Substitutions in a nanobody against a RelE/StbE family toxin

The target was a type II toxin-antitoxin system mRNA interferase toxin of the RelE/StbE family, from Roseateles aquatilis.

Target sequence: MPAPRSVEWEESAEDLLAEILWRIRCDNEIAAERLNDDILSKLSIAACFPALYRESRRIEGAREIVVRPNFFVVYQVMPATIRVIDVVHARRDWPNPPAPSH

Starting nanobody, numbered sequentially along the chain: QVQLQESGGGLVQAGGSLRLSCAASGRTSSTFIAGWFRQAPGTEREFVAAIYVRKGITYYADSVKGRFTISIDKAKNTVYLQMNSLKPEDTAVYYCAASEGVRDLFHFVYWGQGTQVTVSS

Predicted complex (target, then binder):
């Protein structure tokens, strides 16, 4: 029985996530934990259903998960994994986040 | 897979300084975030400081900002907490902690045994 895809992270995407979440933690630990849990949960879903989330307009062949109106994750579908390649947090554009597609 | 051992605790007068060390051994290359927590009797364990190992980015609790400095010596696999301008309120057992990745960003998996810091007035 084939295993579901696993989640792997580009080093730059890991760095961005850690920096963003720990900065949020300094102001609101509960919000940071909820955001991290939501990110990991949605990536787990994407590993099972790689085409569930919208295609990226920024990177051909990539897909985007809108986790919050101002926070989305970019991943590529690989043969055995999904690969997280970017994390976007639009702090400066807080009434104009990227529009959710679903 | 990672073992953590704290040292450098002790008795110090208010206004004094102390440096804690946390020596890491085992599979230390997987360490993602390292940090310090503290617990006084009858209280919940409280975050003190953390360092993102790969980039050296540091984070502090408001109660210690400007007084404490976390740092890392990767060659020695050792994390330090420099504590200056100590107050009696800093009296606690200090614990070193480490996480291995984004799954454990806020749920540190590895913990030391703790080292007592006592600040007398």
């Amino acid at each position: 029985m084939p295993a579901p895809r696993s989640v792997e992270w580009e080093e730059s995407a890991e760095d961005l996530l850690a920096e963003i979440l720990w900065r949020i933690r300094c102001d609101n630990e509960i919000a940071a934990e909820r955001l991290n849990d939501d990110i990991l949960s949605k990536l787990s879903i994407a590993a099972c259903f790689p085409a569930l989330y919208r295609e990226s307009r920024r990177i051909e062949g990539a897909r985007e998960i809108v986790v919050r109106p101002n926070f989305f994750v970019v991943y590529q579908v690989m043969p055995a994994t999904i690969r997280v390649i970017d994390v976007v947090h639009a702090r400066r554009d807080w009434p104009n986040p990227p529009a959710p597609s679903h | 897979q990672v073992q953590l051992q704290e040292s450098g605790g002790g008795l110090v007068q208010a206004g004094g300084s102390l440096r804690l060390s946390c020596a890491a051994s085992g599979r230390t290359s997987s360490t993602f975030i390292a940090g310090w927590f503290r617990q006084a009797p009858g209280t919940e364990r409280e975050f003190v400081a953390a360092i993102y190992v790969r980039k050296g980015i540091t984070y502090y609790a408001d109660s210690v900002k400007g007084r404490f400095t976390i740092s890392i010596d990767k060659a020695k696999n050792t994390v330090y907490l420099q504590m200056n301008s100590l107050k009696p309120e800093d009296t606690a057992v200090y614990y070193c902690a480490a996480s291995e990745g984004v799954r454990d960003l806020f749920h540190f998996v590895y913990w030391g045994q703790g080292t007592q810091v006592t600040v007398s007035s």

All structures and binding effects here were predicted from computer models, and none was measured.

The first mutant was T31I+Y52T+F108Y, and the predicted call was reduced binding. In the binder's CDR2, Y52 had hydrogen-bonded to target D15 and rested against D15 and A18. Threonine kept neither contact, probably for lack of reach. Y108 only grazed target W22, where phenylalanine had packed, and position 31 made no lasting contact before or after.

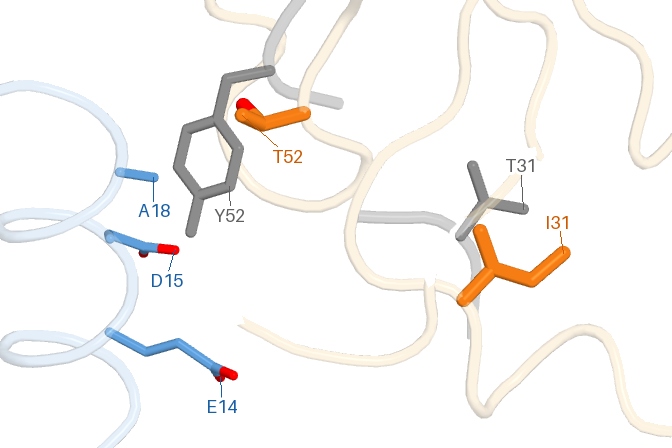
Y52T and T31I are shown with target E14, D15 and A18, with old side chains gray, new ones orange and target residues blue. Only one of the repeated predictions is pictured each time, with dashes for its possible hydrogen bonds; a bond that most other predictions lack is treated as absent in the text.

The I33G+G101S+V109D mutant looked like a step backward in the predictions, and it could not be placed reliably on the target. Of the replaced residues, only I33 had a steady contact, with target W22. Glycine offered no side chain there, although the two CDR3 substitutions could also have disturbed their loop.

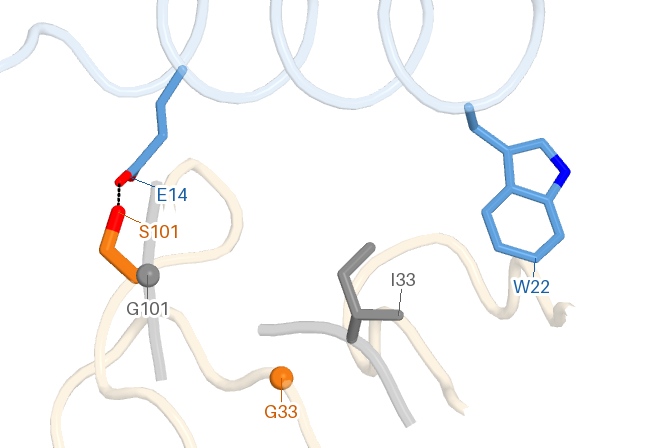
I33G and G101S are shown with target E14 and W22.

The affinity of K55G+I57T+V102P was estimated to be lower than that of the starting design. Its binding geometry was uncertain. K55 had formed a salt bridge with target D15, and I57 had touched E19. V102 had sat against the target's hydrophobic W9, L17 and L40, with a backbone hydrogen bond to N36. Proline restricts the backbone and may have spoiled that fit.

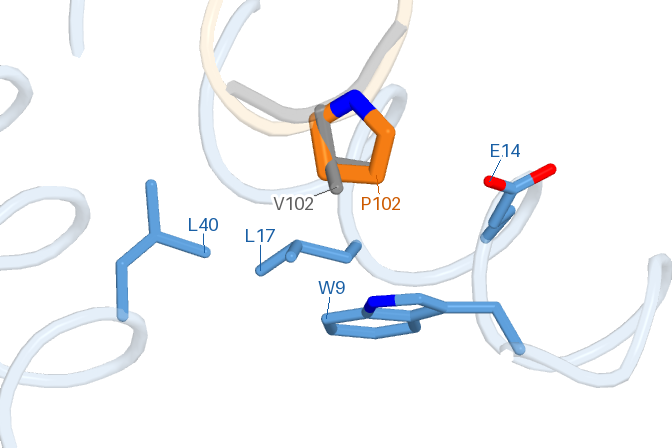
V102P is shown with target W9, E14, L17 and L40.

F32L+R54I+L105W was predicted to bind far less tightly than the starting design, and no dependable complex emerged. R54 had formed salt bridges with target E11, E14 and D15, which isoleucine cannot do. Tryptophan may also have crowded the space L105 occupied against target A18 and L21. F32 had touched target E14 and A18, but its part could not be separated.

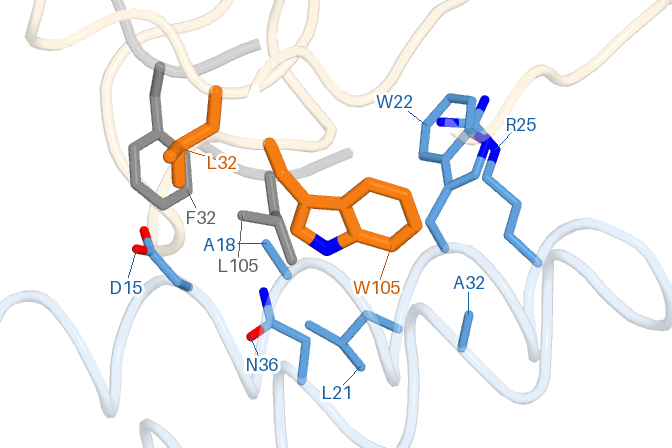
L105W and F32L are shown with target residues including D15, A18, L21 and W22.

For F32H+F106S, the predicted call was sharply reduced binding, with no settled placement. In CDR3, F106 had spread across target L21, W22, R25, A32, E33 and N36. A small, polar serine probably could not cover that surface, though histidine at binder position 32 may have contributed.

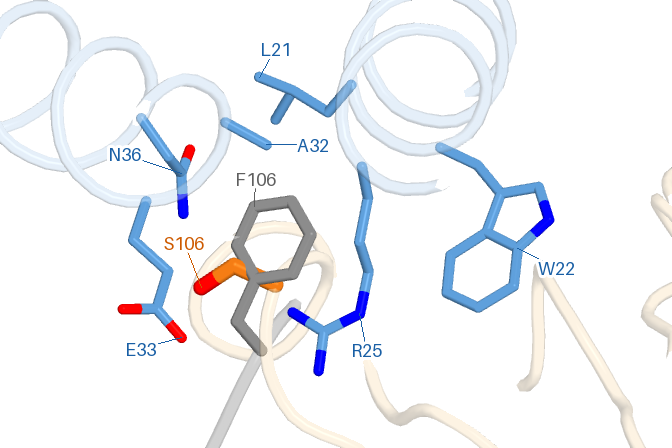
F106S is shown with target L21, W22, R25, A32, E33 and N36.

Y59H+V102E+R103Y looked like a large step backward when modelled, and its contacts could not be trusted. A likely cost was putting a charge where V102 had met the target's hydrophobic patch. Y59 had also leaned on target W22, while R103 had only brushed L40.

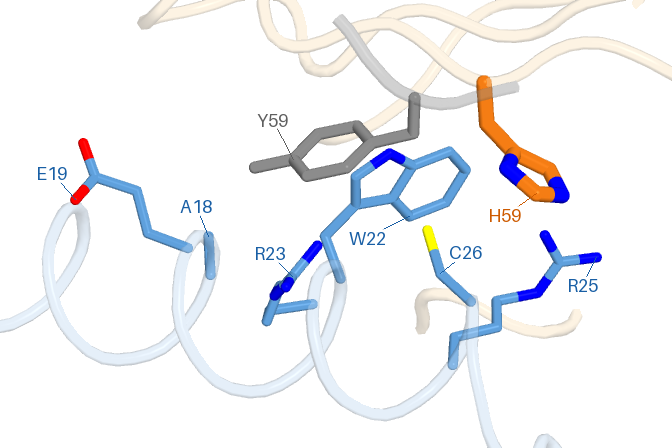
Y59H is shown with target residues including E19, W22, R23 and C26.

The estimated affinity of I33M+Y52T+F108Y fell below that of the starting design, and its position on the target was unresolved. It shared Y52T+F108Y with the first mutant, and methionine in place of I33, beside target W22, did not rescue that pair.

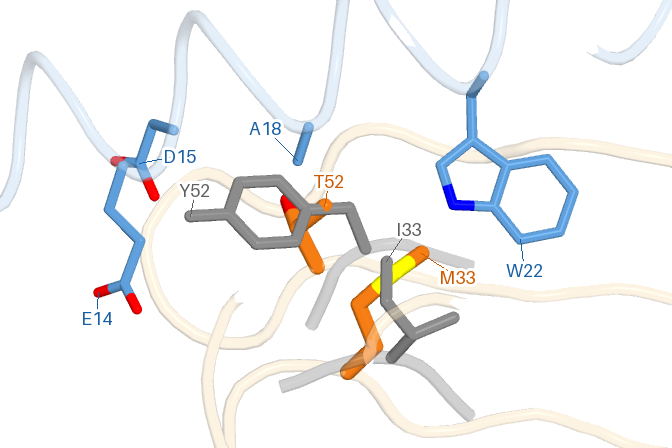
Y52T and I33M are shown with target E14, D15, A18 and W22.

I33S+Y52I+R103A was predicted to bind more tightly than the starting design and became the best design so far. I52 gave up the hydrogen bond to target D15 but packed against A18 and E19, suggesting that nonpolar contact could serve here without that bond. A103 settled against target L40, while S33 lost the contact with W22. Elsewhere, binder V102 gained packing and a backbone hydrogen bond with target E14. All three substitutions were carried forward, with their separate contributions unknown.

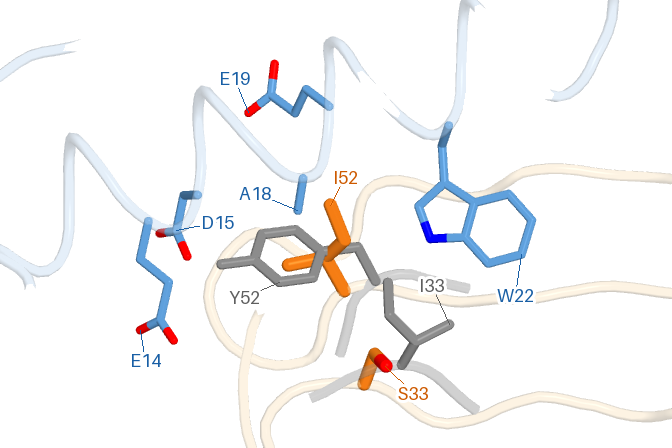
Y52I and I33S are shown with target E14, D15, A18, E19 and W22.

Next came F32R+K55N+Y59R, for which the prediction was greatly reduced binding. No reliable arrangement was found. Arginines replaced the rings that had lain against target A18 and W22, and asparagine replaced the lysine beside D15. Extra positive charge apparently could not make up for those changes, even near an acidic surface.

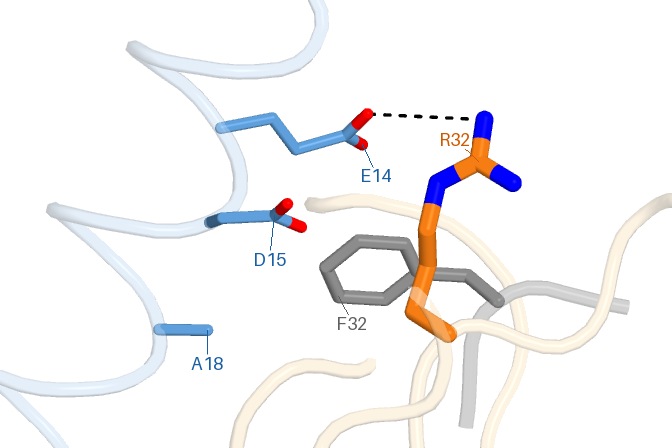
F32R is shown with target E14, D15 and A18.

In the predictions, Y59D+G101N+F108L looked much worse than the best design so far and had no clear binding mode. Both Y59 and F108 had contacted target W22, so losing both rings, one to a charged group, plausibly left that tryptophan poorly covered. G101 had only skimmed target E14.

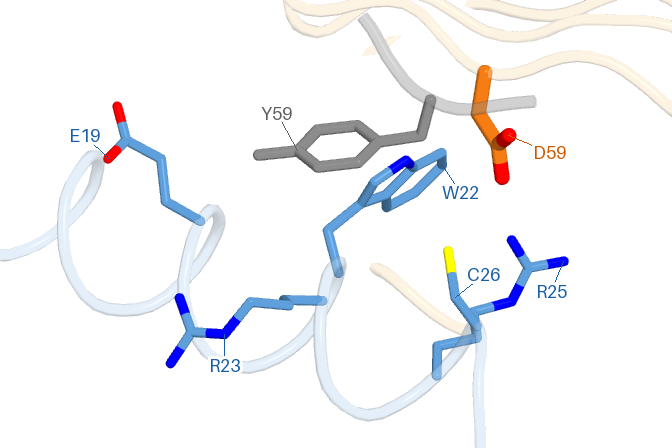
Y59D is shown with target E19, W22, R23, R25 and C26.

The affinity of A50I+Y59N+F106P was estimated to be lower than that of the best design so far. I50 and N59 still touched target W22. P106 gained a backbone hydrogen bond to target R25 but no longer reached L21 or W22, and binder V102 lost its bond to target E14. The new bonding apparently did not repay these losses.

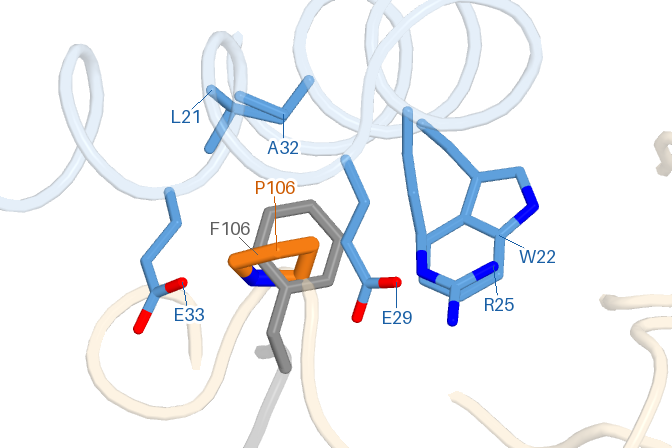
F106P is shown with target L21, W22, R25, E29, A32 and E33.

F32L+Y59F was computed to bind more tightly than the best design so far, and both substitutions were kept. Where tyrosine had contacted target W22, F59 lay against E19, W22, R23 and C26, perhaps fitting more closely without the hydroxyl. L32 retained target E14 and A18 and added D15. Binder S33 gained a hydrogen bond to target W22, and the L105 backbone gained one to R25, although R54 lost its salt bridge to E14. F32L had earlier appeared in a much poorer mutant, a reminder that a combined result cannot judge each substitution.

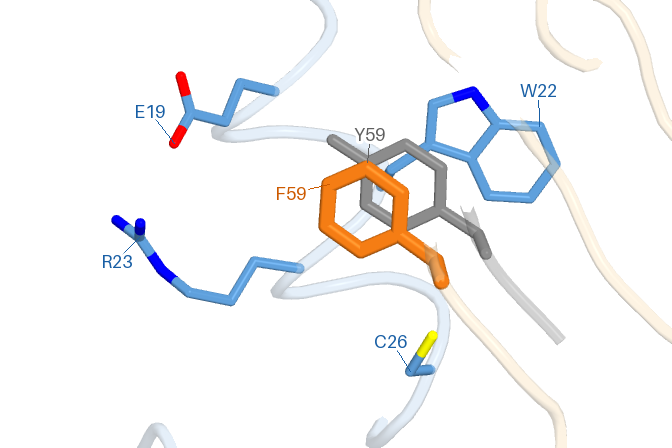
Y59F is shown with target E19, W22, R23 and C26.

For R54Y+K55Q+F59G, the predicted call was a large loss of binding, without a trustworthy complex. The substitutions removed the charges pairing R54 with target E11 and D15 and K55 with target E19, along with the whole F59 side chain. Either loss could have been costly.

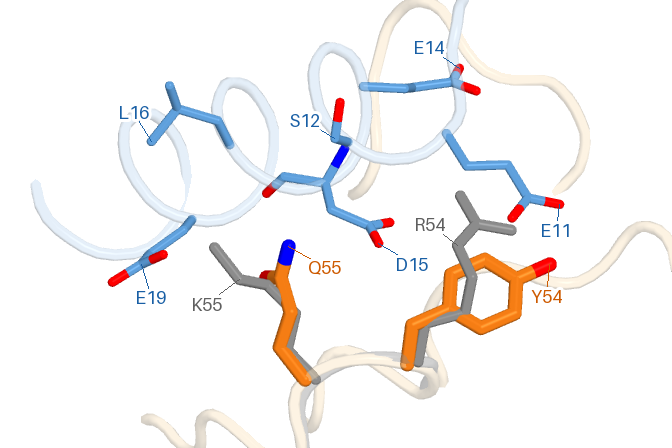
R54Y and K55Q, laid onto the earlier design's pose, are shown with target residues including E11, E14, D15 and E19.

L32N+R54N+K55N looked like a step backward in the models. N32 hydrogen-bonded to target D15, and N54 to E11 and D15, while N55 made no steady contact. The salt bridges and the leucine's packing were gone. Neutral hydrogen bonds seemed a poor exchange on this acidic stretch of helix.

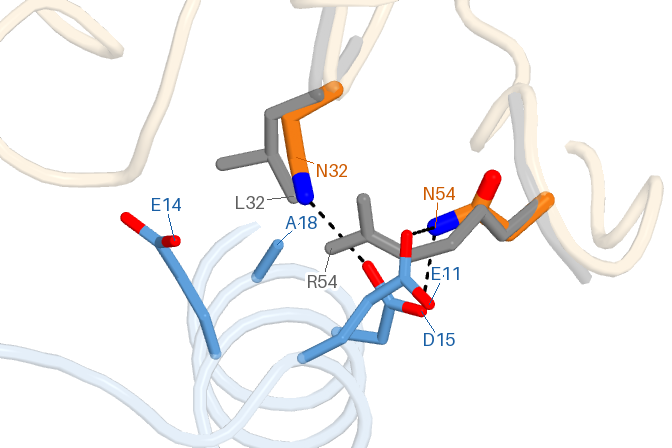
R54N and L32N are shown with target E11, E14, D15 and A18.

I57K+V102Y+F108K had a lower estimated affinity than the best design so far. Y102 kept target W9 and the backbone bond to E14 but lost L17, A18 and the bond to N36, suggesting that the ring was too large for the valine's site. K108 lost contact with target W22, and K57 touched target E19 without forming a salt bridge.

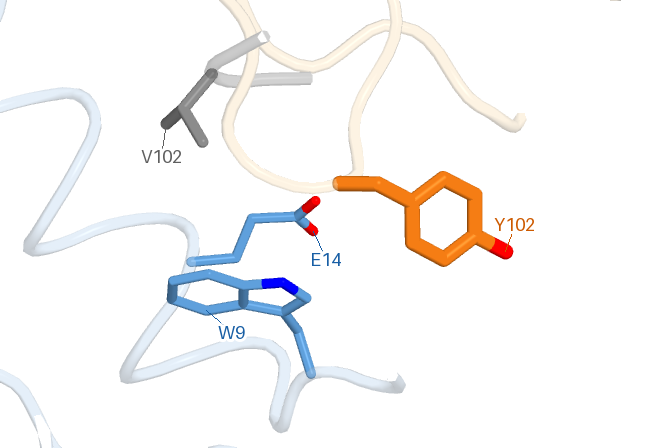
V102Y is shown with target W9 and E14, with the old binder laid onto the new pose.

I52T+F59Y+V109E was expected to bind less tightly than the best design so far. I52 had packed against target D15, A18 and E19, whereas threonine merely brushed E19 and W22. Y59 kept most of the ring's contacts and hydrogen-bonded to the backbone of target E19, and E109 made no lasting contact. Lost packing at position 52 was a plausible cause, consistent with both earlier threonine mutants.

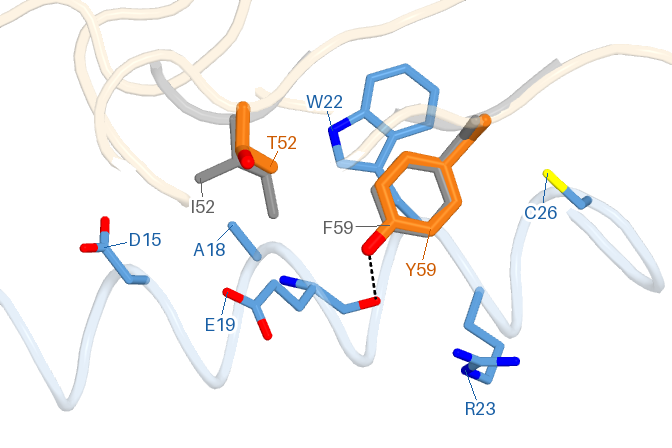
F59Y and I52T are shown with target D15, A18, E19, W22, R23 and C26.

For T31I+S99A+H107N, the predicted call was enhanced binding, and all three substitutions were carried forward. The contacts did not explain the gain. None of the new residues steadily touched the target, and the hydrogen bond from H107 to target E33 disappeared. An effect on loop shape was possible but untested.

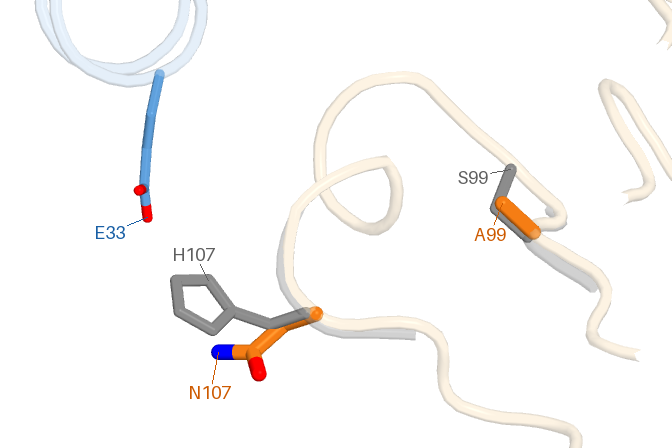
H107N and S99A are shown with target E33.

L32N+L105M+F106L looked like a large step backward in the predictions. N32 only grazed target E14, giving up the leucine's packing. M105 reached target L17 but lost W22 and the backbone bond to R25, while L106 gained target W22 but lost E29 and N36. The hydrogen bonds from binder S33 to target W22 and from V102 to E14 also vanished, suggesting a wider loosening.

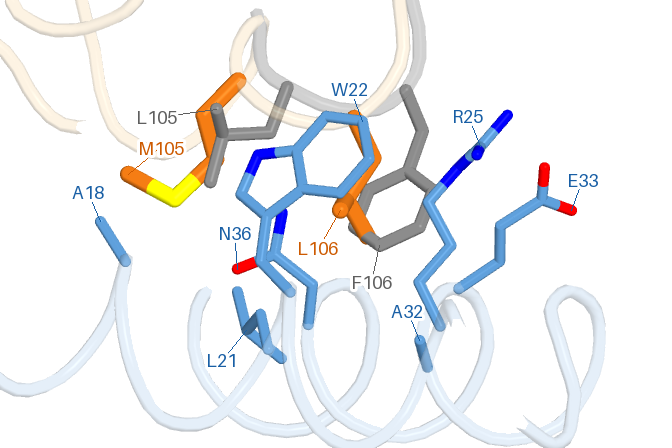
F106L and L105M are shown with target residues including L21, W22, R25, E33 and N36.

The best design overall carried T31I+F32L+I33S+Y52I+Y59F+S99A+R103A+H107N. It was predicted to bind far better than the starting nanobody, and its interface was modelled with confidence.

Final sequence: QVQLQESGGGLVQAGGSLRLSCAASGRTSSILSAGWFRQAPGTEREFVAAIIVRKGITFYADSVKGRFTISIDKAKNTVYLQMNSLKPEDTAVYYCAAAEGVADLFNFVYWGQGTQVTVSS

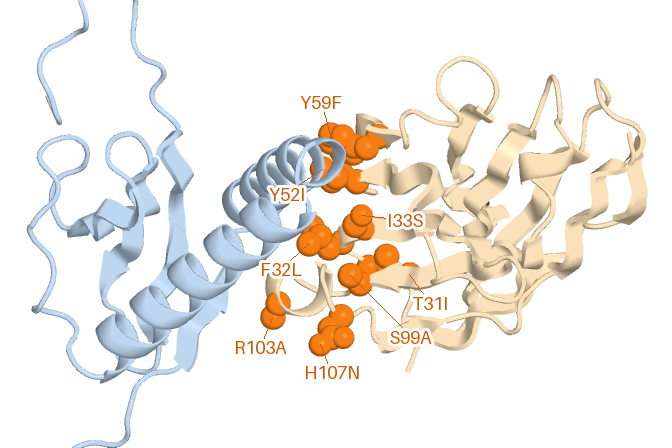
The whole final complex is shown with the target pale blue, the binder pale orange and the side chains that differ from the start as orange spheres.

The predictions favored a binder that surrounded target W22 with mostly nonpolar side chains: F47, A50, F59, L105 and F108, with S33 supplying a hydrogen bond. Along the same target helix, they favored hydrophobic binder residues at 32 and 52, here leucine and isoleucine against A18, and positive charges at 54 and 55 facing E11, D15 and E19. In CDR3, they favored a compact valine at 102 against target W9 and L17, leucine at 105, and a broad phenylalanine at 106 reaching from target L21 to N36.

Substitutions always came in groups, so the preferences at single positions remained inferences. With that limit, the predictions argued against neutralizing binder positions 54 and 55, placing threonine at 52 or polar residues at 32, putting proline, charge or bulk at 102, and removing the aromatic rings at 59, 106 and 108.